# A nanobody against a putative short chain dehydrogenase

The target is a putative short chain dehydrogenase from Leptomonas pyrrhocoris.

Target sequence: MSHELINKIAFITGAGAGLGRGISELCFERGCSVFLADVNGASVEKLAVTLNAGKHAVEGQRAVAAALDVSNEQQWTTVVDACKSAFGRIDILVCDAGWHAMAPLEHVTLDIWNRMMNINAFGVLLGMRTVAPLMKA

Starting nanobody, numbered sequentially along the chain: QVQLQESGGGLVQAGGSLRLSCAASGSTSRIYRMGWYRQAPGKLRELVAAITFQDFTYYADSVKGRFTISRDNAKNTVYLQMNSLKAEDTAVYYCNAEVFAPGNIEDYWGQGTQVTVSS

Predicted complex (target, then binder):
Amino acid sequence: MSHELINKIAFITGAGAGLGRGISELCFERGCSVFLADVNGASVEKLAVTLNAGKHAVEGQRAVAAALDVSNEQQWTTVVDACKSAFGRIDILVCDAGWHAMAPLEHVTLDIWNRMMNINAFGVLLGMRTVAPLMKA
Amino acid sequence: QVQLQESGGGLVQAGGSLRLSCAASGSTSRIYRMGWYRQAPGKLRELVAAITFQDFTYYADSVKGRFTISRDNAKNTVYLQMNSLKAEDTAVYYCNAEVFAPGNIEDYWGQGTQVTVSS
């Protein structure tokens, strides 16, 4: 299989479960180093351990994990600094963190909507704004 | 540079306990993660337990519930409390530190300490 992502650095939010975990695993399989972020720090730490112990497409590729609430600006600053220390750059930003409510449409209240928008939309703004300097380098 | 000094290994009866210590010195302000690996004769080195700079812990399934990793913030020392020891826990235990460097993570290793569990 082609390793089209060889030597790229991917920063992935929501990496601890679901689509974010799947994206993280695929990126690593394809030669990325991955920075794995999730509000559940234990989940992303376990994923990082698993990836680092497994098959590497590129020597020196590494998974690094940190806890991150994407709606929290200060945490973004701290966590992006950790990514800069580990990898020096970001080539790919995946904003998959979200509040994953599995509710039928008829159960979507204003409270659910507001929580979803704060995490899913505002969190993406914070992510793009915080990582842009590291991606432009 | 980070230097790691292990202590606390030895011989213990099955069902017993040991506490391993690993003191980090040198440029310790940039430690991302510290942990314990072990290697039994004829086996690959395996991660046993780790603690991150955000205090999240990891445990291998084979030791979960029996081993506890902790950190002394004042001394840059991690401990591995090993309870209910089994013959299968016999191995050389290595302390590891992963340290942020400019654009890289560097691994540092202790010299290893033998843990022998007699049945």
């Amino acid at each position: 299989m082609s390793h089209e992502l060889i030597n790229k650095i991917a920063f992935i939010t929501g990496a601890g479960a679901g689509l974010g975990r799947g994206i993280s695993e695929l990126c690593f399989e394809r030669g990325c180093s991955v920075f794995l972020a999730d509000v559940n720090g234990a989940s992303v730490e376990k994923l990082a351990v698993t990836l680092n112990a497994g098959k590497h497409a590129v020597e020196g590729q590494r998974a690094v994990a940190a806890a991150l609430d994407v709606s929290n600006e200060q945490q973004w600053t701290t966590v992006v600094d950790a990514c800069k220390s580990a990898f020096g750059r970001i080539d790919i930003l995946v904003c998959d963190a979200g509040w994953h409510a599995m509710a039928p449409l008829e159960h979507v209240t204003l409270d659910i909507w507001n929580r979803m928008m704060n995490i899913n939309a505002f969190g993406v703004l914070l992510g793009m704004r915080t990582v842009a300097p590291l991606m432009k380098a | 540079q980070v230097q790691l000094q292990e202590s606390g290994g030895g011989l213990v009866q099955a069902g017993g306990s040991l506490r391993l210590s690993c003191a980090a010195s040198g440029s310790t302000s940039r430690i991302y993660r510290m942990g314990w690996y072990r290697q039994a004769p004829g086996k690959l080195r395996e991660l046993v337990a780790a603690i991150t700079f955000q205090d999240f812990t990891y445990y291998a399934d084979s030791v979960k519930g029996r081993f506890t990793i902790s950190r002394d913030n004042a001394k840059n020392t991690v401990y591995l409390q090993m309870n209910s020891l089994k013959a299968e826990d016999t191995a050389v235990y290595y302390c590891n530190a992963e340290v942020f460097a400019p654009g890289n993570i560097e691994d540092y290793w202790g010299q290893g300490t033998q843990v022998t569990v007699s049945s």

Every structure and binding effect described here is predicted by computation, and none is measured.

## CDR3 and the target's Arg62

Does D107E improve binding, or is it a liability? It improves predicted binding over the starting design. The binder's Asp107 forms a salt bridge with target Arg62, whereas the longer Glu107 finds no lasting partner. Elsewhere, binder Arg30 gains a salt bridge with target Asp81, but this trade does not clearly explain the gain. The mutant becomes the reference, the best design so far and the base for further substitutions.

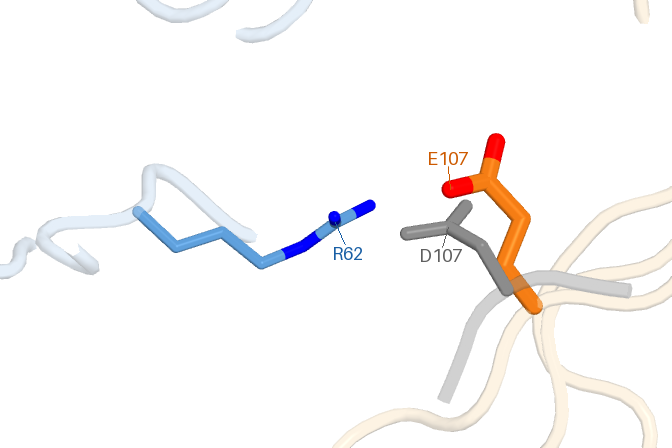
D107E beside target Arg62, with the old side chain in gray, the new one in orange and the target in blue. In every panel, a dashed line is a polar contact in that particular model; the text follows the consensus of the predictions, so the two can differ.

## The loops along two target helices

Does F56S with N104V weaken or strengthen the binder's grip? Neither: the modelled grip is essentially unchanged, and the reference stays. In CDR2, Phe56 lies against target Gly41, Ala42 and Ala67, while the small Ser56 reaches only Gly41. In CDR3, Val104 keeps the hydrogen bonds that Asn104 makes to target Ser85 and Ala86. These join backbone to backbone, so they probably need no particular side chain.

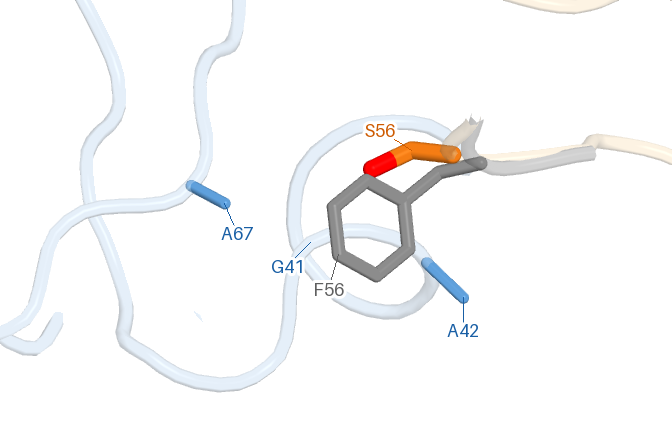
F56S beside target Gly41, Ala42 and Ala67.

True or false: with F56L and F100P, the binder no longer binds as well as the reference? True; it is predicted to bind far less well, and the pair is dropped. In the reference, binder Phe56 covers target Gly41, Ala42 and Ala67, and Phe100 in CDR3 rests on Ala82, Ser85 and Ala86 of a target helix. The mutant cannot be placed reliably on the target. Proline removes an aromatic ring and constrains the backbone, making it a plausible culprit, but the substitutions are not separated here.

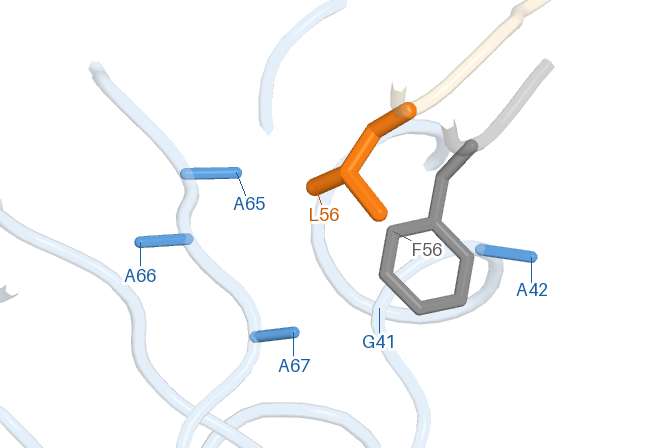
F56L near target Gly41, Ala42 and Ala65 to Ala67.

What about R33Y: gain, loss or wash? A large predicted loss, so the binder keeps Arg33. This CDR1 residue forms a salt bridge with target Glu45, although it also sits near the like charge of target Arg62. With tyrosine, no convincing bound arrangement emerges. The attraction to Glu45 probably outweighs that repulsion, and a neutral ring cannot supply it.

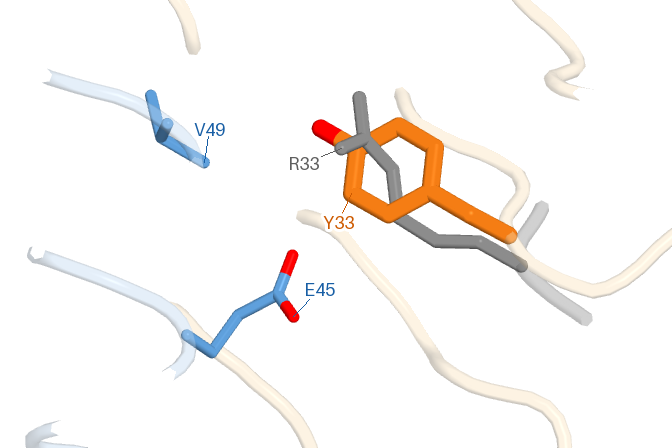
R33Y beside target Glu45 and Val49.

If we make A101T, do we lose affinity? Yes, computed affinity falls, and the substitution is left behind. At this CDR3 position, alanine and threonine both only graze target Ser85, but in the mutant, binder Asn104 loses its backbone hydrogen bond to that serine. A branched side chain may nudge the loop out of its preferred shape.

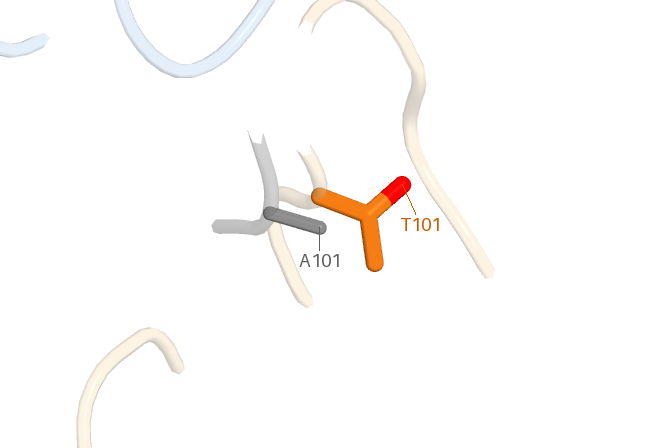
A101T in the binder, with no target residue near enough to be drawn.

## The aromatic side chains and their neighbours

Do Y58I and F100W together help binding, or are they a liability? They are a severe liability in the prediction, and the reference stands. Tyr58 in CDR2 normally lies across Lys46 and Val49 of one target helix, while binder Phe100 meets Ala82, Ser85 and Ala86 of the other. The mutant has no dependable placement, so its contacts cannot tell us which substitution does the harm.

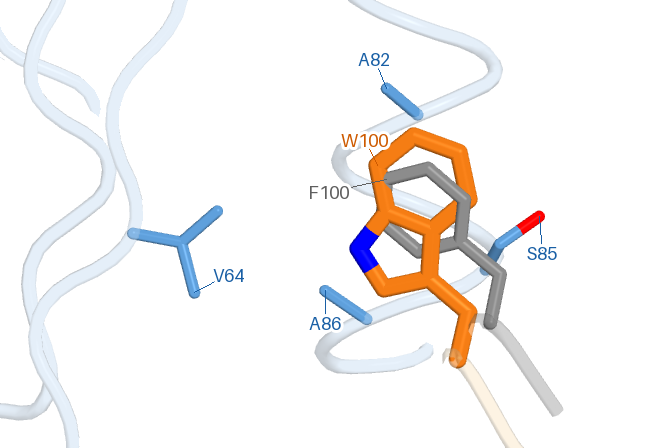
F100W near target Val64, Ala82, Ser85 and Ala86.

Would F100W with N104R loosen or tighten the grip? It tightens the predicted grip greatly, and this mutant becomes the reference. Binder Trp100 keeps the phenylalanine's partners and also reaches target Phe35 and Val64. Binder Arg104 retains the backbone hydrogen bond to target Ala86, though not to Ser85. Meanwhile, binder Tyr32 leaves target Val64 and Ala65 to lie against Ala82 and Ser85, hydrogen bonding to the serine, and binder Arg30 loses its bridge to target Asp81.

The larger ring plausibly fills the hydrophobic space between the target's helix and strands, although the gain belongs to the pair. Since tryptophan is accommodated here, suspicion for the previous loss falls on Y58I.

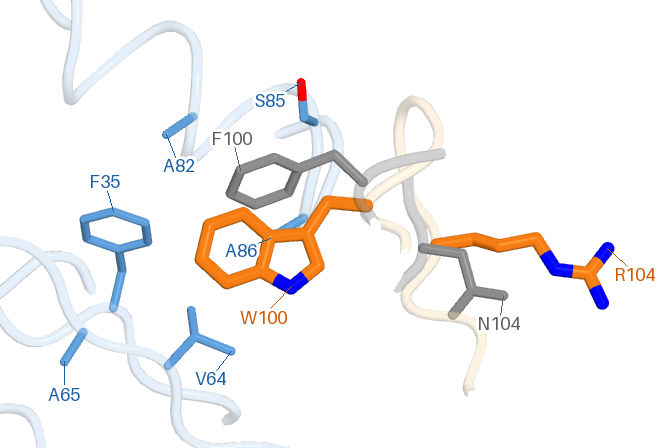
F100W and N104R with target Phe35, Val64, Ala65, Ala82, Ser85 and Ala86.

Is it true that F56W with Y58F binds less well than the reference? It is: expected binding is far poorer, and neither substitution is kept. Binder Phe56 ordinarily touches target Gly41, Ala42 and Ala67, and binder Tyr58 touches target Lys46 and Val49, but the mutant yields no trustworthy complex. Tryptophan may be too bulky at 56, or the hydroxyl at 58 may matter. Staying aromatic is evidently no guarantee.

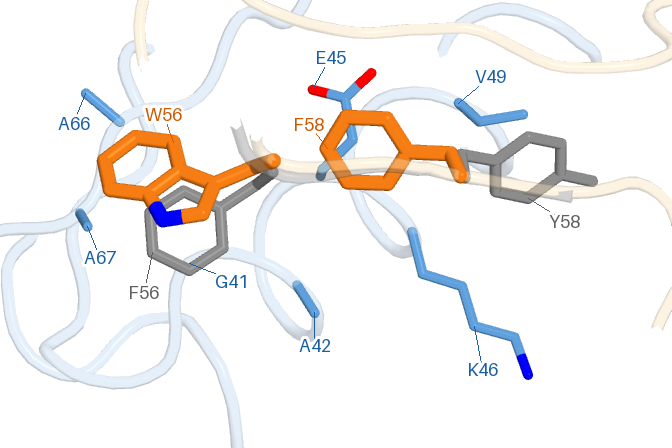
F56W and Y58F laid onto the earlier design's pose, near target Gly41, Ala42, Lys46, Val49 and Ala67.

Is T52N with A101G a gain, a loss or a wash? A predicted gain, and both pass into the new reference. In CDR2, Thr52 simply rests against target Glu45, whereas the amide of Asn52 hydrogen bonds to it. Binder Ala101 only brushes target Ser85 and Ala86, whereas Gly101 bonds to the Ser85 backbone, as binder Arg104 now does too. Glycine's flexibility may let the loop settle closer, though either substitution could drive the gain. It comes despite binder Lys64 approaching the like charge of target Lys46.

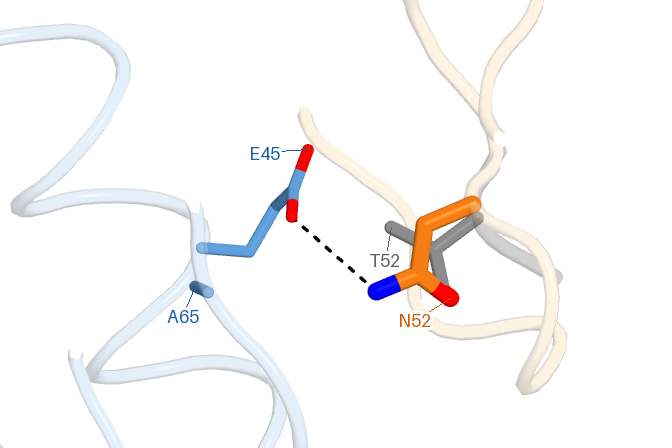
T52N beside target Glu45 and Ala65.

## CDR3 around the target's Ser85 and Ala86

Does W100P cost us affinity? Yes, predicted affinity falls steeply, so Trp100 stays. The binder's tryptophan spans target Phe35, Val64, Ala82, Ser85 and Ala86, and with proline no credible binding position is found. This time proline is the sole change, which supports our earlier suspicion, although lost packing and a distorted loop remain equally possible causes.

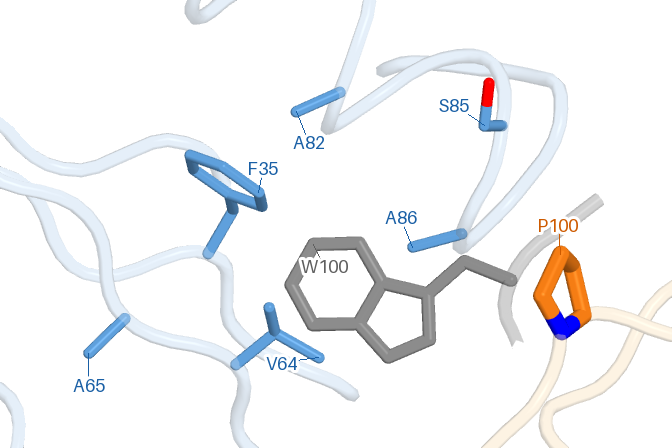
W100P among target Phe35, Val64, Ala65, Ala82, Ser85 and Ala86.

Is G103A an improvement or a liability? A major liability for modelled binding, and it is discarded. Binder Gly103 makes a backbone hydrogen bond with target Ser85, while Ala103 holds no stable contact. Binder Tyr32 also slips from target Ala82 and Ser85 back to Val64. Glycine can adopt backbone angles that are costly for other residues, so even an added methyl group may reshape this turn.

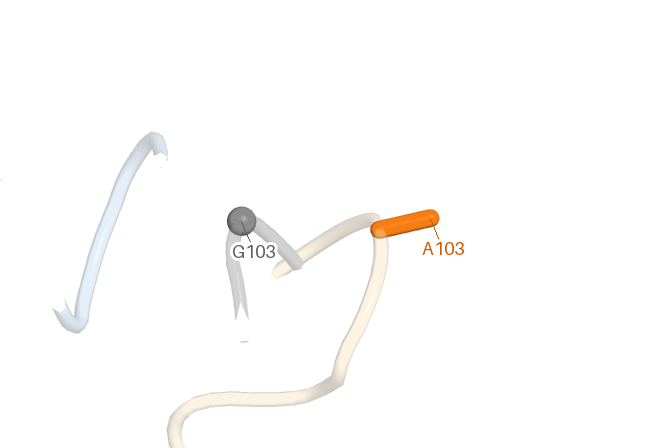
G103A with the old binder laid onto the new pose and no target residue near enough to be drawn.

Do E98T and I105N weaken or strengthen the hold on the target? They weaken the computed hold greatly, and the reference is unchanged. Binder Glu98 forms a salt bridge with target Arg62, while the neutral Thr98 has no persistent partner. Binder Ile105 lies against target Arg62, Ala86 and Phe87, while the polar Asn105 keeps only Arg62. Binder Tyr32 again trades target Ala82 and Ser85 for Val64. Lost charge pairing, lost hydrophobic contact or both could be responsible.

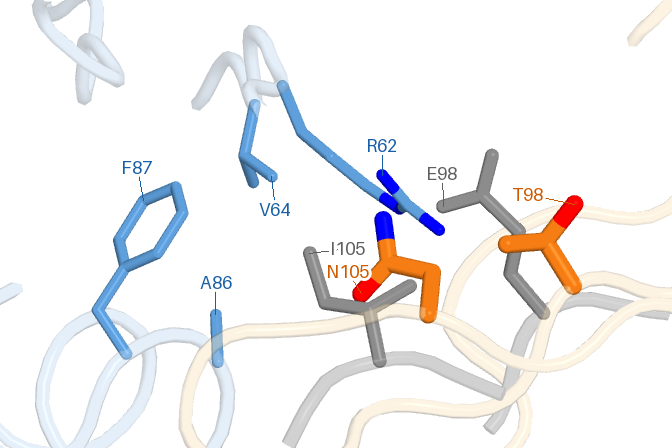
I105N and E98T with target Arg62, Val64, Ala86 and Phe87.

True or false: R104L leaves the binder weaker than the reference? False; it is predicted to bind about as well, and Arg104 is retained. Binder Leu104 makes the same backbone hydrogen bonds to target Ser85 and Ala86 as the arginine. The positive charge therefore seems dispensable.

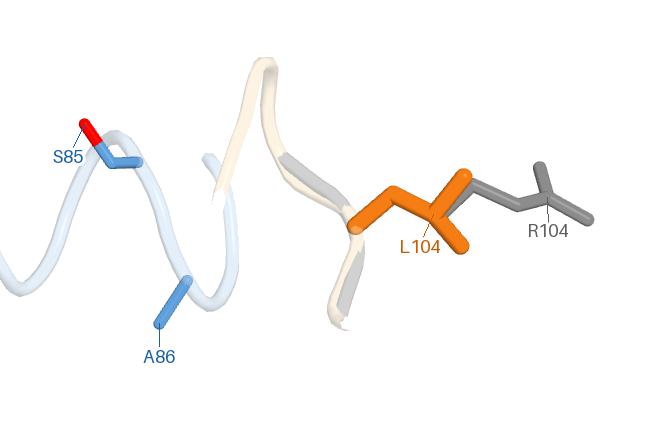
R104L beside target Ser85 and Ala86.

## Charged side chains in CDR3 and CDR1

How does E107D come out: gain, loss or wash? A predicted wash, so Glu107 stays. In this setting, either acidic binder residue forms a salt bridge with target Arg62. Reversing our first substitution now costs nothing apparent, which suggests that its benefit depends on the surrounding sequence.

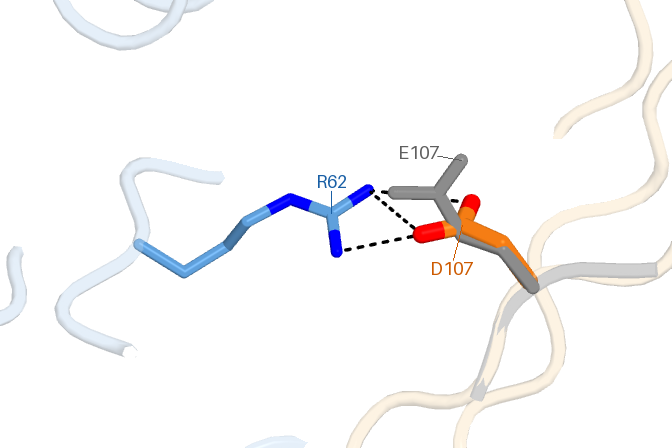
E107D beside target Arg62.

If we make R30Q and R104N, do we lose affinity? No, expected affinity is kept, and so is the reference. Binder Gln30 lacks the hydrogen bond that Arg30 makes to target Ser85, and binder Gly101 loses its backbone bond there too. Binder Asn104 preserves the backbone bonds to target Ser85 and Ala86. This tolerance at 104 points to tryptophan as the likelier source of the gain from F100W with N104R.

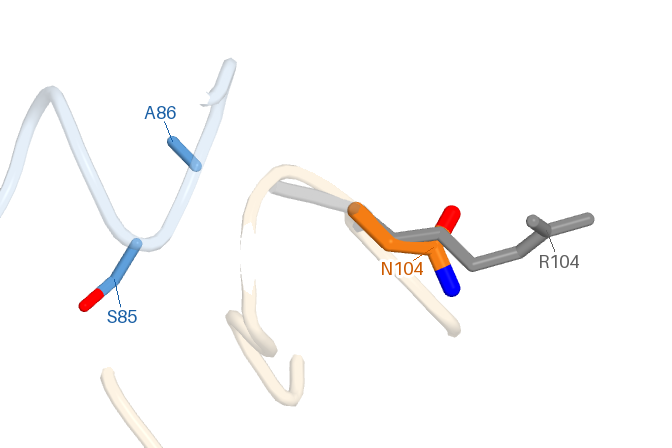
R104N beside target Ser85 and Ala86.

## The whole interface

The best design overall carries T52N, F100W, A101G, N104R and D107E. It has a confidently modelled interface and is predicted to bind far better than the start.

Final sequence: QVQLQESGGGLVQAGGSLRLSCAASGSTSRIYRMGWYRQAPGKLRELVAAINFQDFTYYADSVKGRFTISRDNAKNTVYLQMNSLKAEDTAVYYCNAEVWGPGRIEEYWGQGTQVTVSS

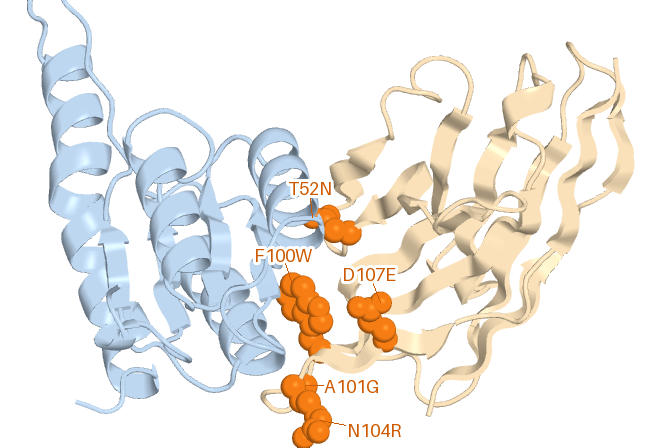
The final complex, with the target in pale blue, the binder in pale orange and side chains that differ from the start as orange spheres.

What, then, does this target want? The predictions favor a large aromatic residue at binder position 100, with tryptophan reaching from the target's Ala82 and Ala86 to Phe35 and Val64. They favor glycine at 103, and probably at 101, in a loop whose backbone bonds to target Ser85 and Ala86. They also favor keeping an acid at 98 together with a hydrophobic residue at 105, both facing target Arg62.

At the other helix, the predictions favor binder Arg33 opposite target Glu45 and, less certainly, a hydrogen bond donor such as asparagine at 52 and tyrosine at 58. Binder position 104 accepts varied side chains, 107 takes either acid in the final setting, and Gln30 and Ser56 appear tolerable.

The predicted hazards in the binder are proline at 100, threonine at 101, alanine at 103 and tyrosine at 33, along with the pairs F56W with Y58F and E98T with I105N, and probably isoleucine at 58.